# Shaping an antibody against a DUF1840 protein

The target is a DUF1840 domain-containing protein from the bacterial family Alcaligenaceae. Its binding site combines hydrophobic strand residues near the N-terminus, nearby charged side chains and the C-terminal tail.

Target sequence: MLVVFHSKAAAEVLMFSKHALPILKAAGKPYTDTLPERGVITRDQLDAAIKGIEQAIASDTESEFPDDHNDNNDSKEHPIAQPVSFRRRAFPLLAMLRLSREHDADVIWEPAPTW

Starting antibody variable domains: VH: EVQLVQSGAEVKKPGSSVKVSCKASGYTFNRYAISWVRQAPGQGLEWMGVIYPFFGEANYAQKFQGRVTITADESTSTAYMELSSLRSEDTAVYYCARSLGRLSLRFAYWGQGTLVTVSS VL: NFMLTQPHSVSESPGKTVTISCTRSSGSDLKLNAQWYQQRPGSAPTTVIYENNKRPSGVPDRFSGSIDSSSNSASLTISGLKTEDEADYYCQSADPKEYYAVFGGGTKLTVL

Backbone model:
């Protein structure tokens, strides 16, 4: 499922729910296996959400370069074999949350338009 | 007007990787999804995955999950498909296809195809 | 994932009408959304029908598409058959919630 995030403070962010789920769990949502199709991070929750995601990014730094320091010399072949880092996927949403905090705005998500 | 021009044919050894390019022109690149579709000799069309350039999101057919990576470079209006751990069964013509709309998986325009041959 | 089933081959004489079927496997409540592609030997596919029954600009009106919800199937109909219509034809659909596409196995049309 593709979801869209909205805030009056920022441009929309689109993400597949499987990628959004770990980011929203880091933001403090109680989800386990499935992202709800719709939801909100209220303005009162933004500071904690931002800090949770920032902390998760800091913990993920080692996995961003798991093989570069080790060996097997496949670093040039592995740029595409490495999954997109949590940090890279989280950054657009984190930016939206920061702008929303500055402008005292909620962040919502819903399913992307049907086609 | 709308054109998808793919990179040339490639011959690869088993276990290696291939990266095929698809240069788009005649439209606003990031407004449309690009899918990759392959066709083994004498076989049908097989969908591999899609990239949404504006959002940088991709989705892959389960069969190729973990072996395929689809990317896009907005600055050059070029989509890429890279397939790793190649086997002889991966010998096929690889097509890029532009979607009709921003999110849809309805293909409007097709590239000319790129033959990838995997042999010892 | 679902599957799309097409007849392996069909044939008909010039000037006649042919219909190629495409049946979706069980059991989605989702409306069938079908596309049809023509592929001549040695060539890339081209789109002849999208959104069940719409033709891209430049596709002759003798190409038409339809769906039948009761049989969970789509059909491509080519009237006034020409020898140039001899090609492989693929139906294709997608899951708009899970964002994956599926092709049928293809139908070889012979114009005798």
């Amino acid at each position: 499922m593709l979801v869209v995030f909205h805030s009056k403070a920022a441009a929309e962010v689109l993400m597949f729910s499987k990628h959004a789920l770990p980011i929203l769990k880091a933001a403090g949502k109680p989800y386990t296996d499935t992202l709800p199709e719709r939801g909100v991070i209220t303005r009162d929750q933004l500071d904690a959400a931002i800090k949770g995601i920032e902390q998760a990014i800091a913990s993920d730094t080692e996995s961003e370069f798991p093989d570069d320091h080790n060996d097997n010399n496949d670093s040039k072949e592995h740029p595409i074999a490495q999954p997109v880092s949590f940090r890279r996927r989280a950054f657009p949403l984190l930016a939206m949350l920061r702008l929303s905090r500055e402008h005292d705005a909620d962040v919502i998500w819903e399913p992307a338009p049907t086609w | 007007e709308v054109q998808l021009v793919q990179s040339g044919a490639e011959v690869k050894k088993p276990g290696s990787s291939v990266k095929v390019s698809c240069k788009a022109s005649g439209y606003t690149f990031n407004r449309y999804a690009i899918s990759w579709v392959r066709q083994a000799p004498g076989q049908g069309l097989e969908w591999m995955g899609v990239i949404y350039p504006f959002f940088g999101e991709a989705n892959y057919a389960q069969k190729f999950q973990g072996r395929v990576t689809i990317t896009a470079d907005e600055s050059t209006s070029t989509a890429y498909m890279e397939l790793s751990s190649l086997r002889s069964e991966d010998t096929a013509v690889y097509y890029c296809a532009r979607s009709l709309g921003r999110l849809s998986l309805r293909f409007a325009y097709w590239g000319q195809g790129t033959l990838v041959t995997v042999s010892s | 994932n679902f599957m799309l089933t097409q007849p392996h081959s069909v044939s008909e004489s010039p000037g006649k009408t042919v219909t190629i079927s495409c049946t979706r496997s069980s059991g989605s409540d989702l409306k069938l959304n079908a596309q049809w592609y023509q592929q001549r030997p040695g060539s890339a596919p081209t789109t002849v029908i999208y959104e069940n029954n719409k033709r891209p600009s430049g596709v002759p009106d003798r190409f038409s598409g339809s769906i039948d919800s009761s049989s969970n199937s789509a059909s491509l109909t080519i009237s006034g058959l020409k020898t140039e219509d001899e090609a492989d034809y693929y139906c294709q659909s997608a899951d708009p919630k899970e964002y994956y596409a599926v092709f049928g196995g293809g139908t070889k049309l012979t114009v005798l």

Every structure described here is a computed model, and every outcome is a prediction rather than a measurement. Numbering is sequential along each chain, and antibody residues are labeled heavy-chain or light-chain.

## The loops around the strands and tail

The first step puts glutamine in place of heavy-chain Arg102 and isoleucine in place of heavy-chain Leu103, both in the CDR-H3 loop. The arginine forms a salt bridge with target Glu12, while the leucine rests against target Leu2 and Trp115. The result is a large predicted loss, with no reliable placement of the antibody. Removing the charge or moving the hydrophobic branch could each be responsible.

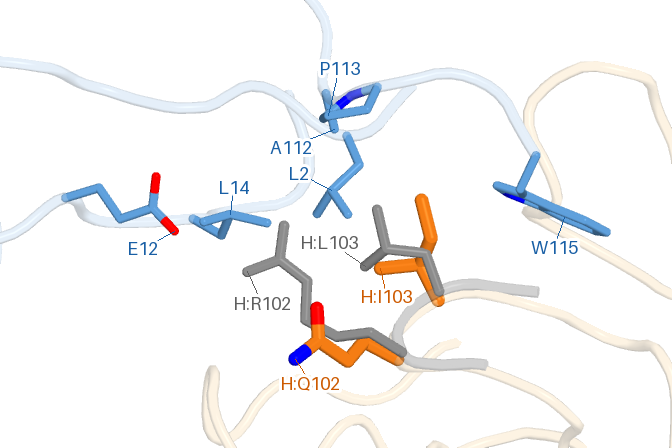
Glutamine and isoleucine in place of heavy-chain Arg102 and Leu103 are overlaid on the earlier pose near target Leu2, Glu12 and Trp115, with old side chains gray, new ones orange and target residues blue. Throughout, dashed lines are the polar contacts of just the one model drawn; the text goes by what most predictions agree on, which may be fewer bonds.

Next come threonine in place of heavy-chain Glu57 and asparagine in place of heavy-chain Arg106. The glutamate, in CDR-H2, touches target Met15, Phe16 and His19, hydrogen-bonds to His19 and the Phe16 backbone, and pairs with target Arg89. The arginine contacts target Trp115 and bonds to its backbone. Predicted binding falls sharply, leaving the complex uncertain. Short, neutral threonine probably cannot sustain the glutamate's network, though neither swap is isolated.

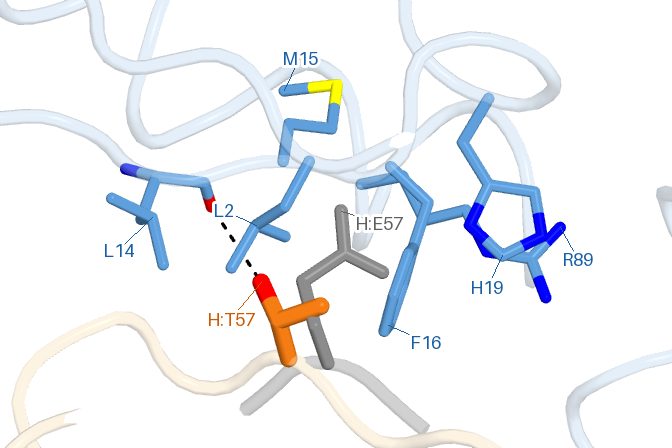
Threonine in place of heavy-chain Glu57, with target Phe16, His19 and Arg89.

In CDR-L3, the next step tries tyrosine in place of light-chain Pro96, which lies against target Trp115, and lysine in place of light-chain Glu98, which grazes target Met1. A large predicted loss follows. No dependable structure emerges, but losing proline's rigidity or reversing a charge might disturb the loop.

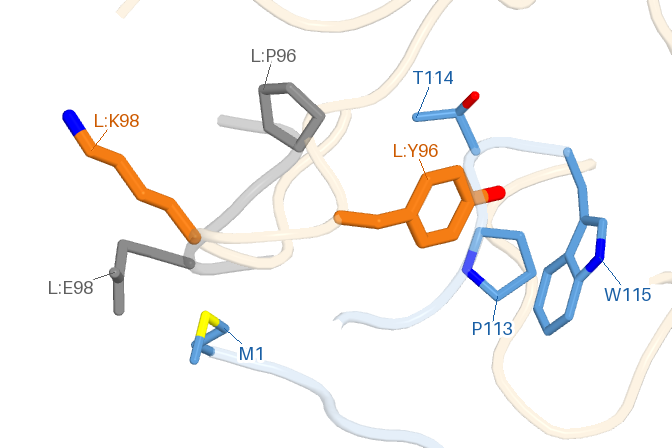
Tyrosine and lysine in place of light-chain Pro96 and Glu98, with target Met1 and Trp115.

Tyrosine in place of heavy-chain Leu103 is paired with asparagine in place of light-chain Asp95. The leucine meets target Leu2 and Trp115, and the aspartate only brushes that tryptophan. Again the predicted loss is large and the binding geometry unresolved. The aromatic ring may be too bulky here.

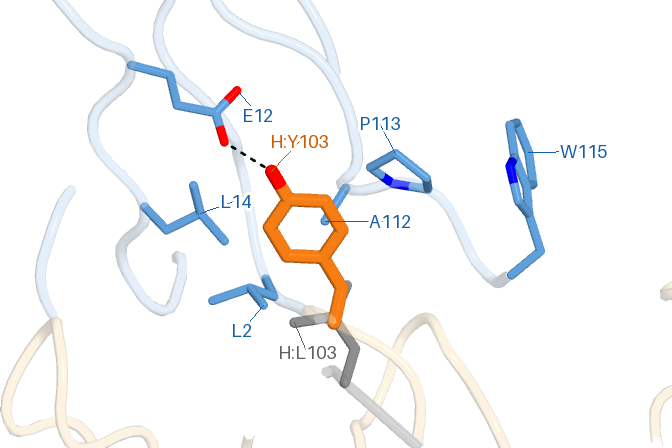
Tyrosine in place of heavy-chain Leu103, with target Leu2, Leu14 and Trp115.

Leucine now goes in place of both heavy-chain Glu57, with its polar network, and light-chain Tyr99, which touches target Leu2, Phe16 and Trp115 and hydrogen-bonds to the last. The pair brings a steep predicted loss. New contacts cannot be trusted, but leucine's side chain can replace none of those polar bonds. The starting design remains the baseline, the best so far.

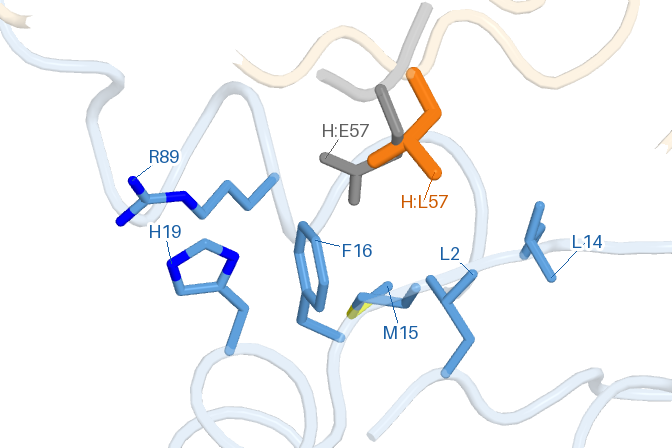
Leucine in place of heavy-chain Glu57, with target Phe16, His19 and Arg89.

## CDR-H2 and CDR-L3 along the strands

This step puts leucine in place of heavy-chain Phe54, which has no consistent target contact. It yields a predicted gain and becomes the baseline. The leucine makes no lasting contact either, but the antibody shifts. Heavy-chain Tyr52 moves from target Phe16 to Leu14, heavy-chain Phe55 reaches target Val13, and heavy-chain Leu103 reaches target Leu14. Heavy-chain Ser104 and Leu105 stop packing against target Trp115. The benefit seems indirect, perhaps from letting the loops settle onto the strands.

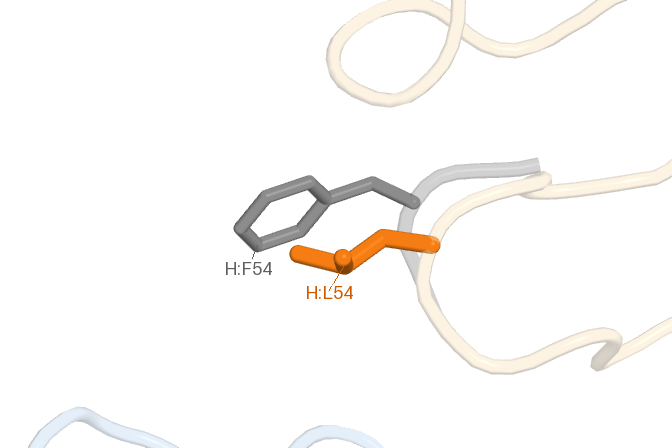
Leucine in place of heavy-chain Phe54, with no target residue near enough to draw.

Valine in place of heavy-chain Asn59 comes with phenylalanine in place of light-chain Tyr99. Both old residues touch target Phe16, and the tyrosine now also meets target Thr114. The predicted loss is large, and no credible pose results. The amide or the hydroxyl may matter, although the packing contacts do not show why.

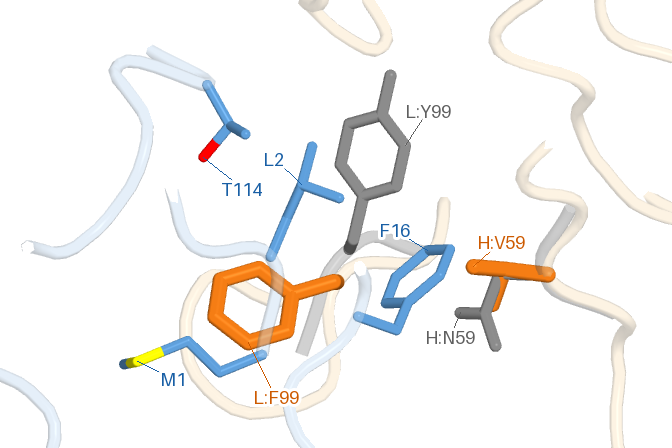
Valine in place of heavy-chain Asn59 and phenylalanine in place of light-chain Tyr99, overlaid on the earlier pose near target Phe16 and Thr114.

The following step places threonine in place of light-chain Lys97 and methionine in place of light-chain Tyr99. The lysine touches target Met1 and forms a salt bridge with target Glu37, while the tyrosine lies against target Phe16 and Thr114. The model predicts a large loss. Threonine keeps the Met1 contact and adds a backbone hydrogen bond there, and methionine keeps both of the tyrosine's partners. However, the salt bridge disappears and light-chain Pro96 leaves target Trp115. The missing charge or the missing ring could explain the cost.

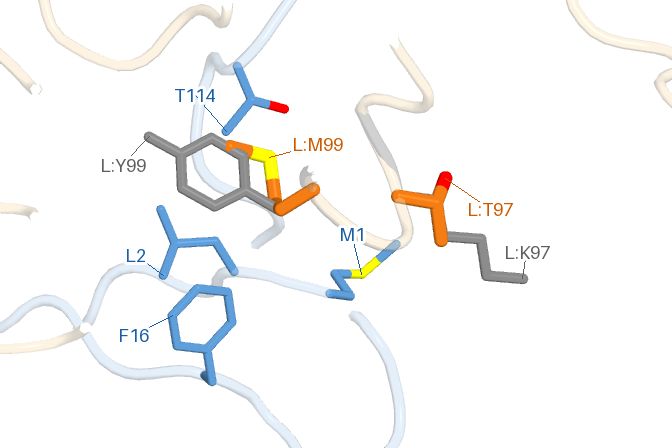
Threonine and methionine in place of light-chain Lys97 and Tyr99, near target Met1, Phe16 and Thr114, with the old binder overlaid on the new pose.

Leucine in place of heavy-chain Tyr52, which contacts target Leu14, is combined with glycine in place of heavy-chain Ser99, which has no stable target partner. A predicted gain carries both into the baseline. The leucine touches target Leu2 as well as Leu14, while the glycine remains out of contact. Heavy-chain Arg106 gains packing against target Trp115 and light-chain Tyr99 against target Leu2, though light-chain Pro96 loses its packing against target Thr114. A compact aliphatic group may nest better against the two target leucines, but glycine's flexibility could also contribute.

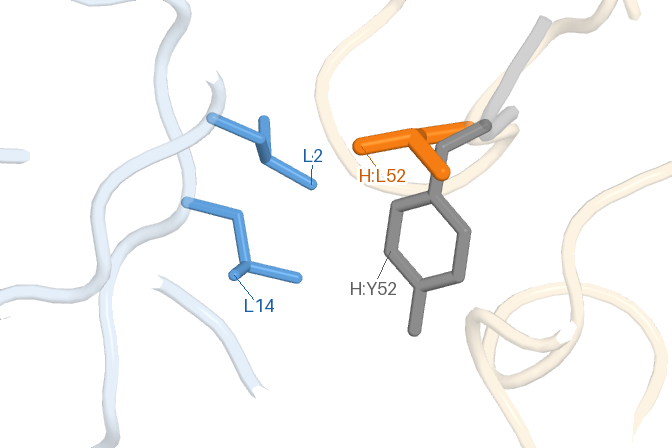
Leucine in place of heavy-chain Tyr52, with target Leu2 and Leu14.

## The tail and the charged contacts

Next are serine in place of heavy-chain Leu103 and phenylalanine in place of light-chain Pro96. The leucine now spans target Leu2, Leu14, Pro113 and Thr114. The proline touches target Trp115 and makes a backbone hydrogen bond to target Thr114. This step produces a large predicted loss. In a shifted pose, serine only skims the target, and phenylalanine contacts Thr114 and Trp115 without the hydrogen bond. Losing the hydrophobic link between strands and tail is one plausible cause.

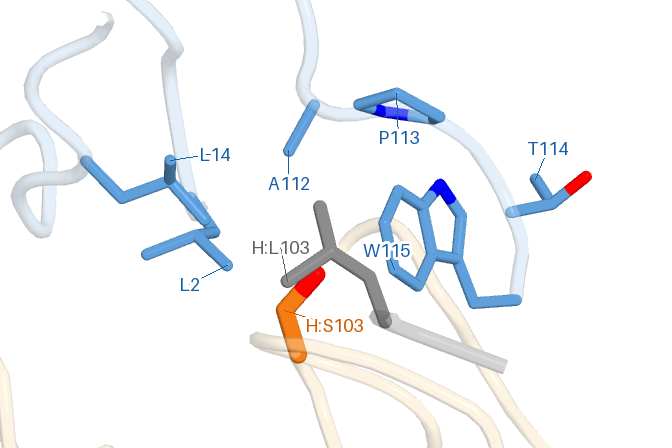
Serine in place of heavy-chain Leu103, with target Leu2, Leu14, Pro113 and Thr114.

Tyrosine in place of heavy-chain Arg102, the partner of target Glu12, accompanies threonine in place of heavy-chain Ser104, which grazes target Thr114 and Trp115. Predicted binding drops far below the baseline. Threonine's contacts stay faint, and tyrosine finds no steady partner. Heavy-chain Glu57 also loses its bond to the target Phe16 backbone, and light-chain Tyr99 leaves target Leu2. Both steps that remove this arginine fare badly, suggesting that its salt bridge matters, though neither tests it alone.

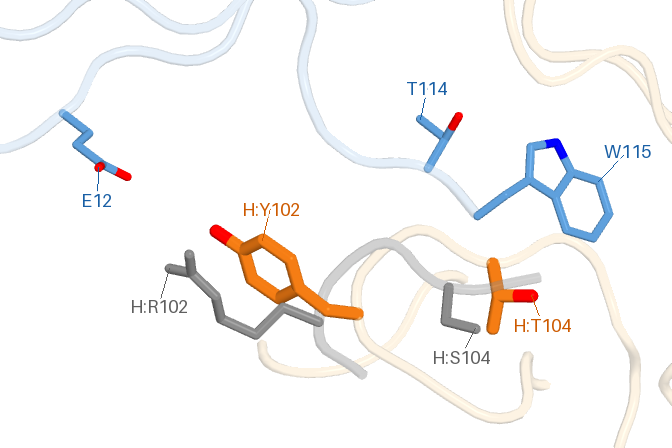
Tyrosine and threonine in place of heavy-chain Arg102 and Ser104, with target Glu12, Thr114 and Trp115.

A single swap puts phenylalanine in place of heavy-chain Glu57, which still bonds to target Phe16, His19 and Arg89. The outcome is a predicted loss. The ring settles against target Leu2, Leu14 and Phe16 as the antibody shifts. Some contacts form elsewhere, but heavy-chain Leu52 loses both target leucines and heavy-chain Leu103 loses target Leu2. The ring apparently competes for surface already covered while giving up the polar bonds.

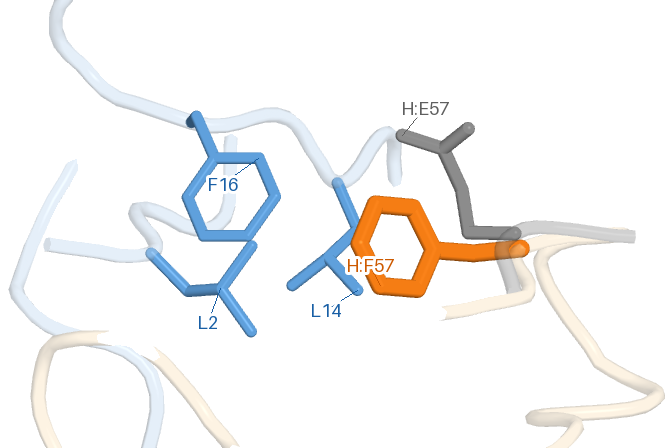
Phenylalanine in place of heavy-chain Glu57, near target Leu2, Leu14 and Phe16, with the old binder overlaid on the new pose.

Back in CDR-H3, arginine goes in place of heavy-chain Gly101, which has no regular target contact, and asparagine in place of heavy-chain Arg106, which leans on target Trp115. Together they give a predicted gain and join the baseline. The new arginine hydrogen-bonds to the Trp115 backbone, while the asparagine holds no contact. Since Trp115 ends the chain, a positive side chain may suit its terminal carboxylate. The same asparagine appeared in the second step, which casts more suspicion on the glutamate swap there.

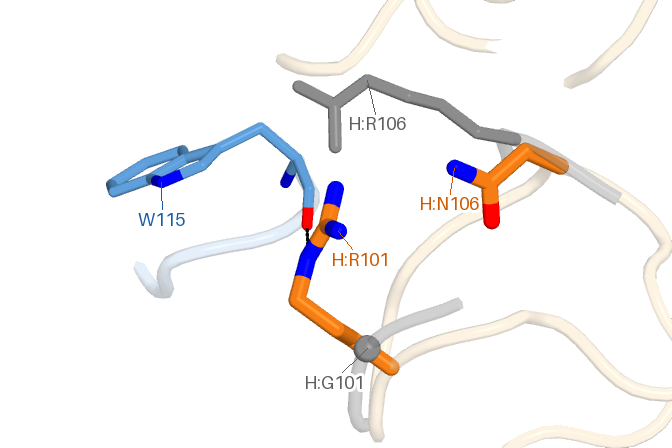
Arginine and asparagine in place of heavy-chain Gly101 and Arg106, with target Trp115.

Another step tries tyrosine in place of heavy-chain Glu57, whose bonds to target Phe16, His19 and Arg89 persist in the baseline. A large predicted loss results. Tyrosine keeps the Met15 and Phe16 contacts and the backbone bond, but engages neither His19 nor Arg89. The pose shifts, adding light-chain packing around target Trp115 and pulling heavy-chain Leu52 off target Leu14. A hydroxyl seems a poor substitute for the carboxylate.

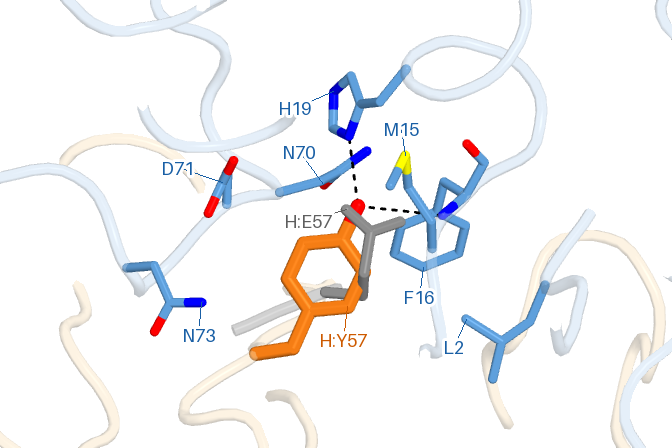
Tyrosine in place of heavy-chain Glu57, with target Met15, Phe16 and His19.

## The whole interface

The best design shows a large predicted gain over the start and a confidently modeled interface. Its swaps are all in the heavy chain: leucine in place of Tyr52 and Phe54, glycine in place of Ser99, arginine in place of Gly101 and asparagine in place of Arg106.

Final sequence: VH: EVQLVQSGAEVKKPGSSVKVSCKASGYTFNRYAISWVRQAPGQGLEWMGVILPLFGEANYAQKFQGRVTITADESTSTAYMELSSLRSEDTAVYYCARGLRRLSLNFAYWGQGTLVTVSS VL: NFMLTQPHSVSESPGKTVTISCTRSSGSDLKLNAQWYQQRPGSAPTTVIYENNKRPSGVPDRFSGSIDSSSNSASLTISGLKTEDEADYYCQSADPKEYYAVFGGGTKLTVL

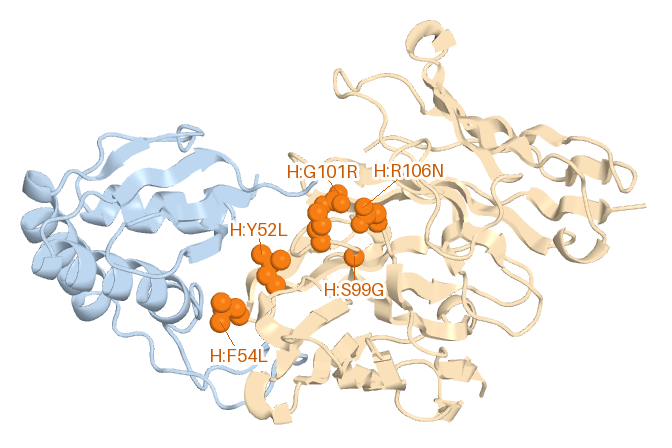
The final complex, with the target pale blue, the binder pale orange and side chains that differ from the start as orange spheres.

The predictions favor a hydrophobic center, with leucines at heavy-chain 52 and 103 covering target Leu2 and Leu14, and heavy-chain Phe55 alongside. Around it they favor complementary charges: heavy-chain Glu57 for target Arg89 and nearby His19, heavy-chain Arg102 for target Glu12, and light-chain Lys97 for target Glu37. Heavy-chain Arg101 and light-chain Pro96 hold the tail, while light-chain Tyr99 and heavy-chain Asn59 meet target Phe16.

The clearest change to avoid is an aromatic ring in place of heavy-chain Glu57. With less certainty, the paired swaps also argue against removing the other salt bridges, reshaping heavy-chain Leu103, or replacing light-chain Pro96 or Tyr99.